Replacements in a nanobody against a TrkA domain protein

The target was a TrkA domain protein from Actinomycetes, possibly a single domain of it: MGKGVHIQELPGLGTRYDVDLRSSDGERVSIVVSRDGKRHLYVFTSRSDEPAAVVELTEEQARKIGAVLAGTFFTD

The starting nanobody (VHH), numbered sequentially along the chain, was: QVQLQESGGGLVQPGGSLRLSCAASGFISKYSVESWVRQAPGEGREWVSDISWKFGTAFYADSVKGRFTIARDNVKNTLYLLMDSLKSDDTAVYYCARYDLTRDTGPGDFEHWGQGTQVTVSS

All structures and outcomes here were computed with a model, and none was verified by measurement.

The first mutant, F59L/T102H, was inferior to the starting design by the score. Nanobody F59, in CDR2, had rested against target L13, S34, R35 and D36. T102, in CDR3, had met target Y42, F44 and P51 and hydrogen-bonded to the D49 backbone. The mutant could not be placed reliably, leaving the cause open, and the start remained the working design.

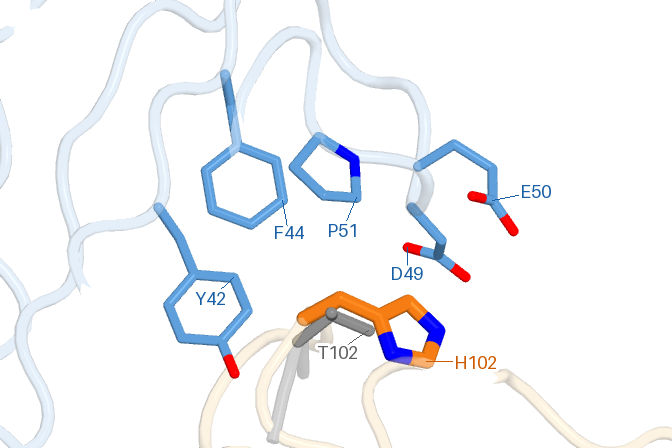
T102H near target Y42, F44, D49 and P51, with the old side chain gray, the new one orange and target residues blue. Only one of the repeated predictions is pictured each time, with dashes for its possible hydrogen bonds; a bond that most other predictions lack is treated as absent in the text.

Y99R, in CDR3, was predicted to destabilize the complex and was dropped. The tyrosine had lain against target L10 and P11. The mutant's placement was uncertain, but a flexible, charged arginine probably suited that nonpolar patch less than a ring did.

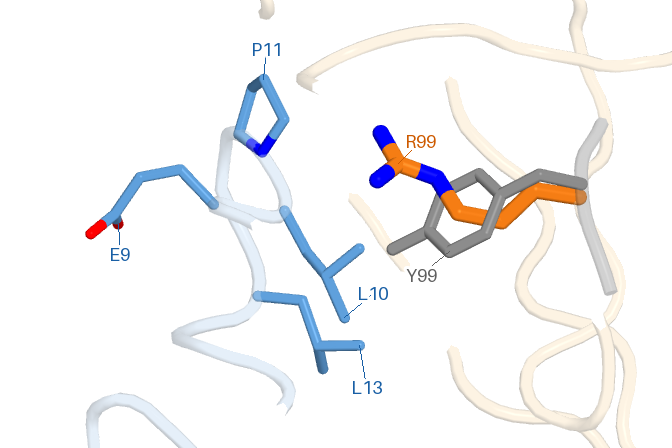
Y99R beside target E9, L10, P11 and L13.

L101V, in CDR3, was more likely to bind, by the model, and became the working design. Valine gave up leucine's contact with target L13 but still touched Y42 and kept a backbone hydrogen bond to R16. Nanobody Y99 gained a hydrogen bond to the target P11 backbone, so the shorter side chain may have let the loop settle better.

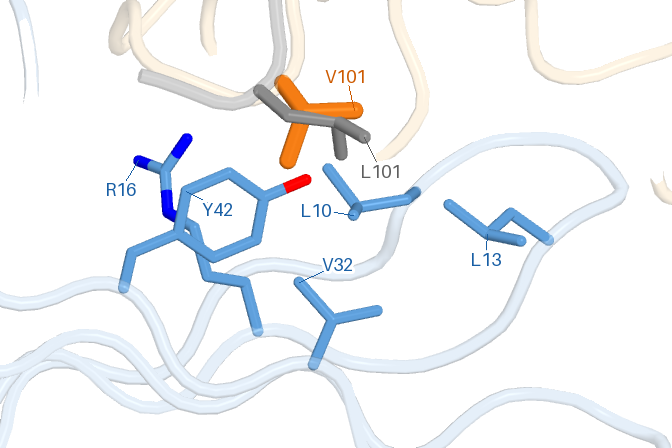
L101V among target L10, L13, R16, V32 and Y42.

R103K/T105L, in CDR3, was predicted to stabilize the complex and was kept. Position 103 retained its backbone hydrogen bond to target R16. Where threonine had grazed target Q8, leucine covered Q8 and L10 and hydrogen-bonded to Q8 through its backbone. Nanobody D104 gained a salt bridge to target R16 while nearing the like-charged D18, and nanobody G108 lost a backbone bond to target E9. Added nonpolar burial plausibly helped, though neither replacement was tested alone.

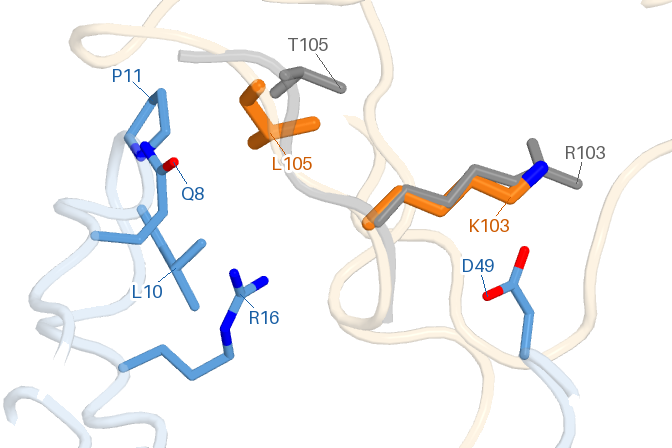
R103K/T105L with target Q8, L10, P11 and R16.

F110Y, in CDR3, was superior by the score and was carried forward. Both rings lay against target P11, and the hydroxyl found no evident target partner, so the contacts did not explain the gain.

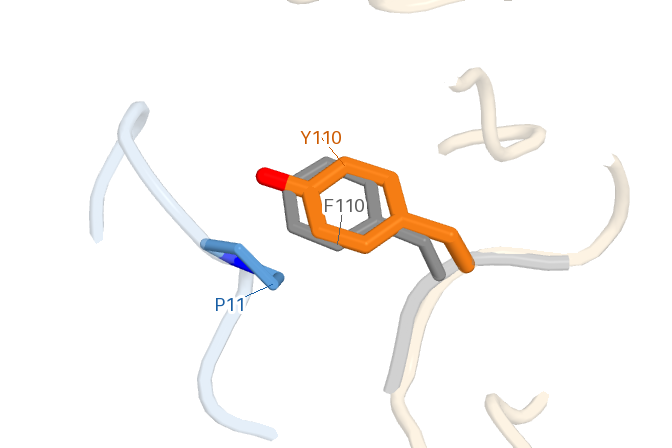
F110Y beside target P11.

D50K/F55H, in CDR2, was far less likely to bind, by the model, and was discarded. Lysine kept aspartate's contact with target G12 and added L13. Histidine left target V54 and E56, touched V32 and H40, and hydrogen-bonded to H40 and Y42. Nanobody W47 and F59 both lost target R35, and nanobody L105 lost target L10. The new polar bonds apparently did not repay the lost packing.

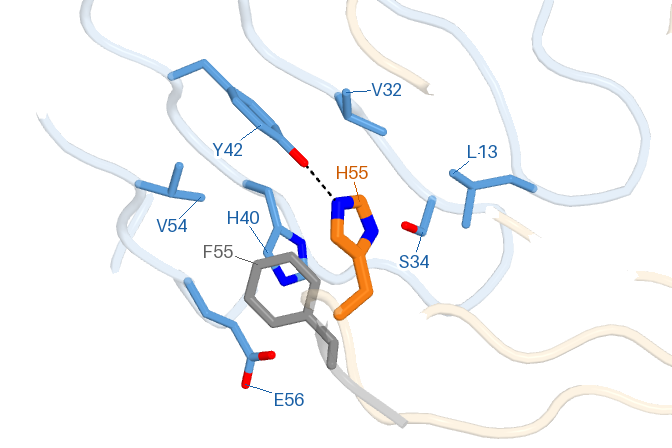
F55H among target V32, H40, Y42, V54 and E56.

S52N/E111A scored about level with the working design and was not adopted. In CDR2, asparagine brushed target L13 and H40 where serine had made no lasting contact. Position 111, in CDR3, stayed off the target either way.

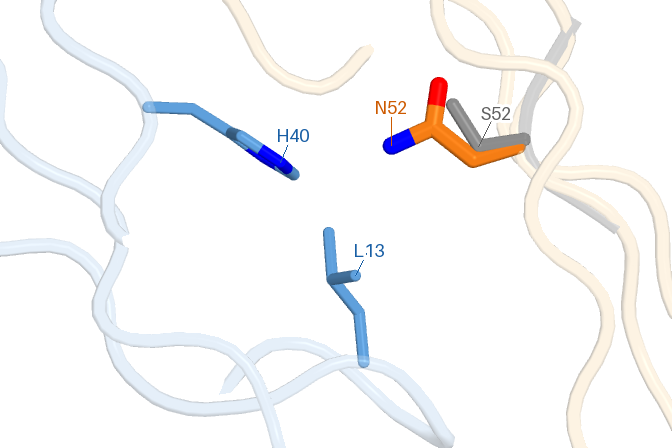
S52N near target L13 and H40.

V33I/D50S was predicted to destabilize the complex and was set aside. In CDR1, isoleucine firmed up valine's faint contact with target L13, which nanobody F59 also reached. Serine touched target G12 as aspartate had. These added contacts did not account for the decline.

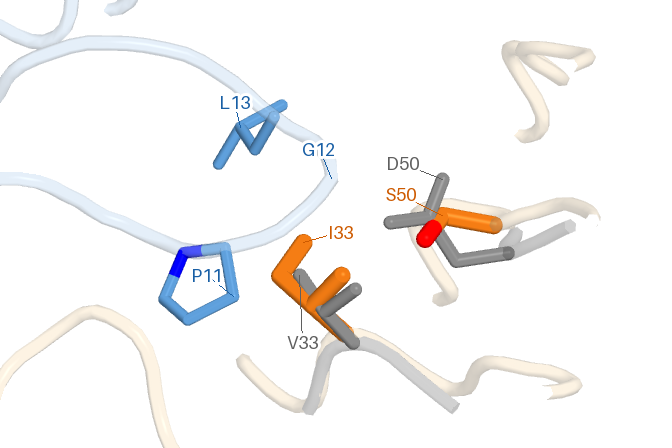
V33I/D50S with target P11, G12 and L13.

G106D, in CDR3, was far inferior by the score and was dropped. Glycine had made no persistent contact, and aspartate only skimmed target Q8, but neighboring nanobody L105 lost its packing against target Q8, L10 and P11. Gains elsewhere, including a salt bridge from nanobody K30 to target E50, did not compensate. Glycine may have allowed a backbone shape that held the leucine in place.

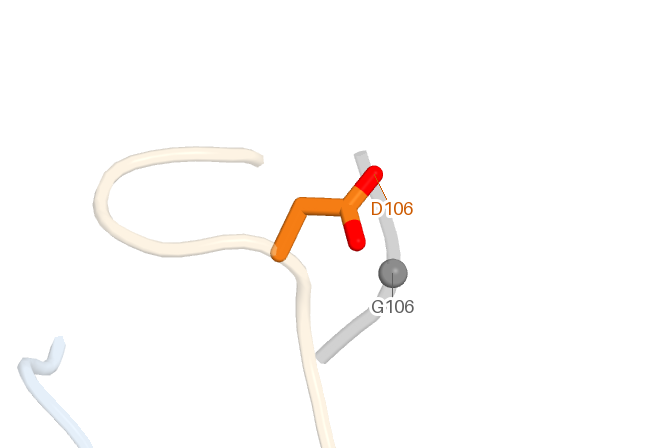
G106D, with no target residue close enough to draw.

F59K/T102W was predicted to destabilize the complex greatly and was rejected. Lysine lost phenylalanine's contact with target R35 but formed a salt bridge with D36. Tryptophan kept target Y42 and F44, extended to D49 and P51, and added hydrogen bonds. However, nanobody Y31 lost its hold on target E50, and nanobody L105 its packing against target Q8. The bulky ring may have displaced its neighbors, though either replacement could have been responsible.

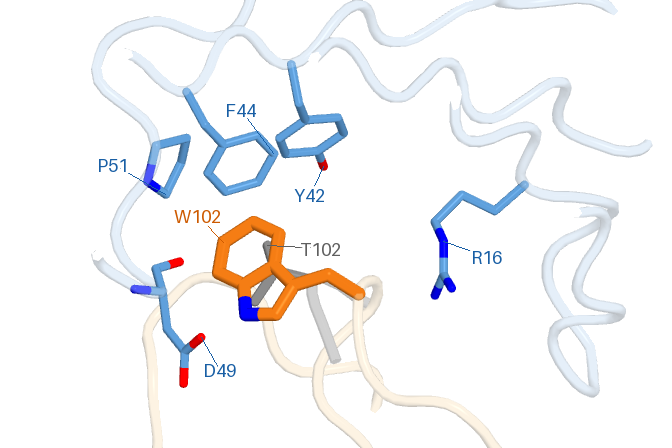
T102W among target R16, Y42, F44, D49 and P51.

W53L/K54L, in CDR2, was more likely to bind, by the model, and became the working design. Position 53 had no stable contact before or after, whereas L54 settled against target V54, which lysine had not held steadily in the preceding design. Pairing nonpolar side chains was a plausible benefit, but the replacements were not separated.

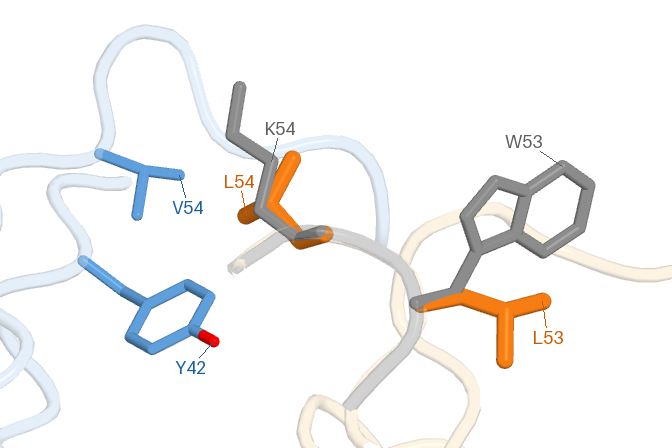
W53L/K54L near target Y42 and V54.

I28T, in CDR1, left predicted stability about the same and was not kept. Neither residue engaged the target, which probably explained why the added polarity mattered little.

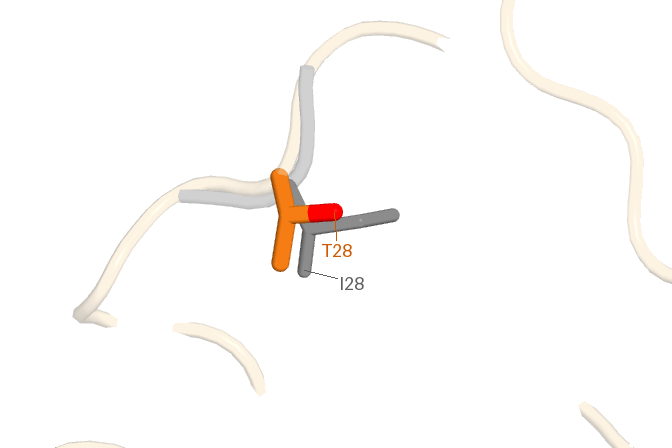
I28T, with no target residue within drawing range.

D100N, in CDR3, was about as likely to bind, by the model, and the working design stood. Neither side chain held the target. Nanobody T102 regained a hydrogen bond to the target D49 backbone without evident benefit.

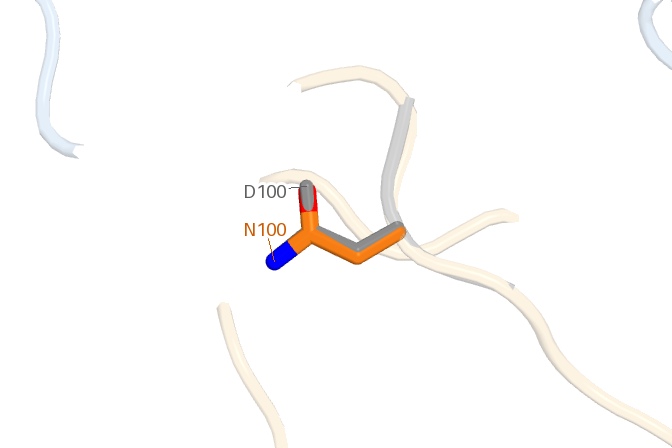
D100N, with no target residue near enough to show.

K30N/D104E was comparable by the score and was not adopted. In CDR1, asparagine lost lysine's marginal contact with target E50. Glutamate preserved the salt bridge to target R16, stayed near D18 and added a hydrogen bond to H6. Nanobody L105 lost its backbone bond to target Q8, so gains and losses may have cancelled.

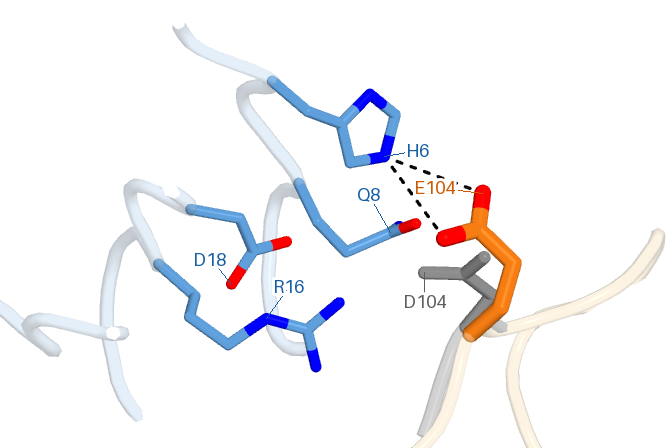
D104E with target H6, Q8, R16 and D18.

D104W/Y110V was predicted to destabilize the complex severely and was discarded. Tryptophan traded the salt bridge to target R16 for contacts with L10 and P11 and hydrogen bonds to E9 and R16. Valine did not reach target P11 as tyrosine had. Despite some new contacts elsewhere, nanobody K103, L105 and D109 lost their links to target R16, L10 and P11, respectively, suggesting an unfavorable rearrangement of CDR3.

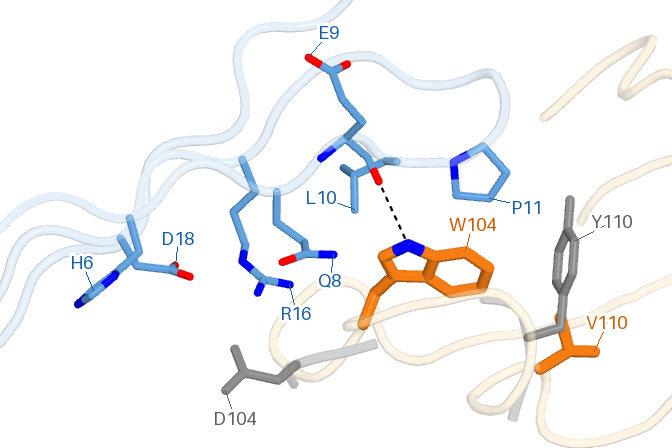
D104W/Y110V near target E9, L10, P11 and R16.

F59L alone was less likely to bind, by the model, and was dropped. Leucine kept target D36 but exchanged R35 for L13, and nanobody D50 lost target G12. A flat ring probably covered this target loop better than a branched side chain.

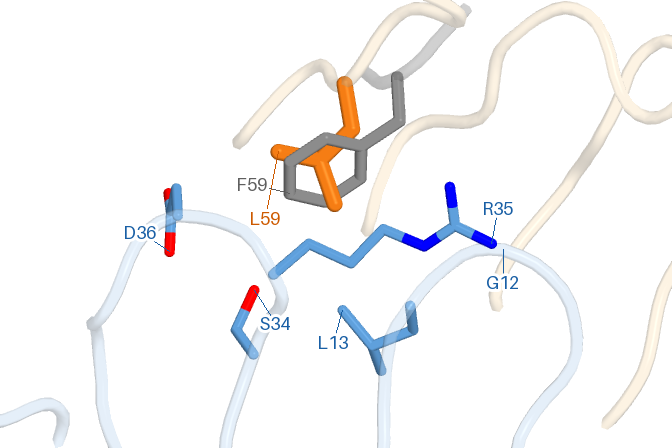
F59L beside target G12, L13, R35 and D36.

F55I was inferior by the score and was not kept. Phenylalanine had spanned target H40 and E56, whereas isoleucine met only H40. Nanobody F59 picked up target L13, but this apparently did not make up for the lost reach of the ring.

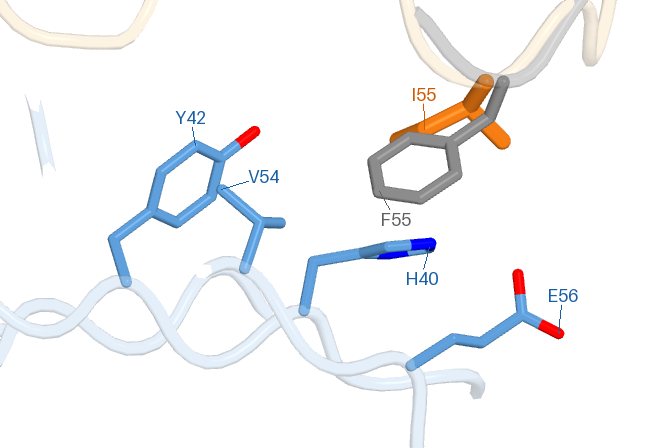
F55I with target H40, Y42, V54 and E56.

Y99A/D109G, in CDR3, was far less likely to bind, by the model, and was rejected. Alanine lost tyrosine's contacts with target L10 and P11, including the hydrogen bond. Glycine only grazed target E9 and P11 where aspartate had pressed against P11, and nanobody L105 lost target L10. Uncovering this patch likely outweighed the contacts gained by nanobody D50 and T102.

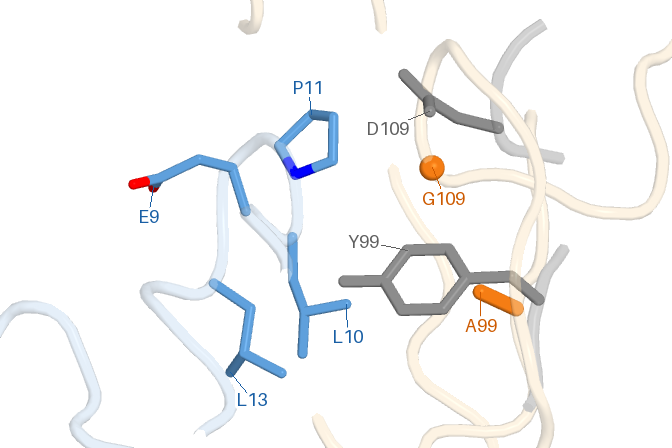
Y99A/D109G near target E9, L10, P11 and L13.

D109K was predicted to destabilize the complex and was not retained. Contact with target P11 became faint. Nanobody G106 and G108 gained backbone hydrogen bonds to target Q8 and E9, but nanobody D104 lost its salt bridge to target R16, and nanobody L105 its backbone bond to target Q8. The charge reversal may have shifted the loop.

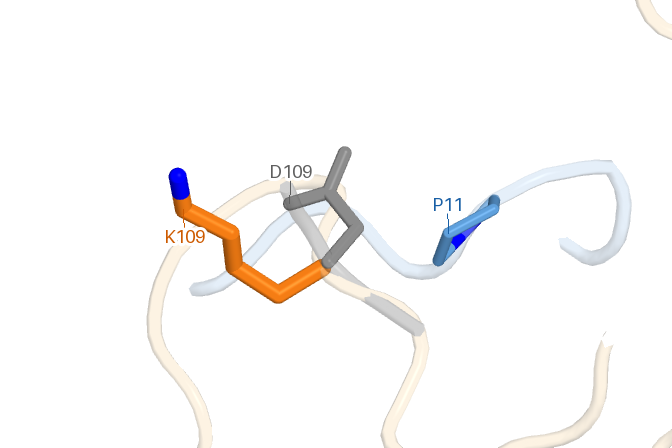
D109K beside target P11.

The best design carried W53L/K54L/L101V/R103K/T105L/F110Y. It was far superior to the start by the score, and its interface was predicted with confidence. Its sequence was: QVQLQESGGGLVQPGGSLRLSCAASGFISKYSVESWVRQAPGEGREWVSDISLLFGTAFYADSVKGRFTIARDNVKNTLYLLMDSLKSDDTAVYYCARYDVTKDLGPGDYEHWGQGTQVTVSS

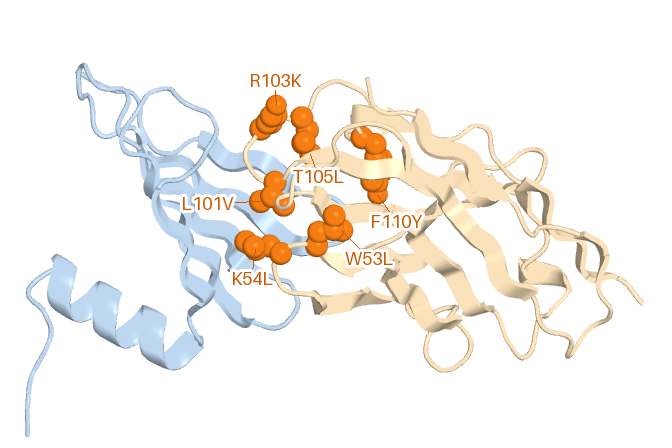
The whole final complex, with the target pale blue, the nanobody pale orange and side chains differing from the start as orange spheres.

Overall, the predictions favored a CDR3 that covered target Q8, L10 and P11, using tyrosines at nanobody positions 99 and 110, leucine at 105 and aspartate at 109. Target R16 was held by the backbone of nanobody V101 and K103 and by an acidic side chain at 104, where aspartate or glutamate appeared acceptable. Compact residues at nanobody 101 and 102 suited the surface around target Y42. Outside CDR3, the favored nanobody had a nonpolar L54 against target V54, and aromatic rings at Y31, W47, F55 and F59 against target E50, G12, H40 and R35, respectively, although Y31 and W47 were never varied.

The predictions disfavored removing the rings at nanobody 55, 59 or 99, putting aspartate in place of G106, and reversing the charge at 109. Tryptophan at 102 or 104 and replacements of D50 also fared poorly, though only tested in pairs. New hydrogen bonds or salt bridges were generally not worth the loss of existing packing, especially around target L10 and P11.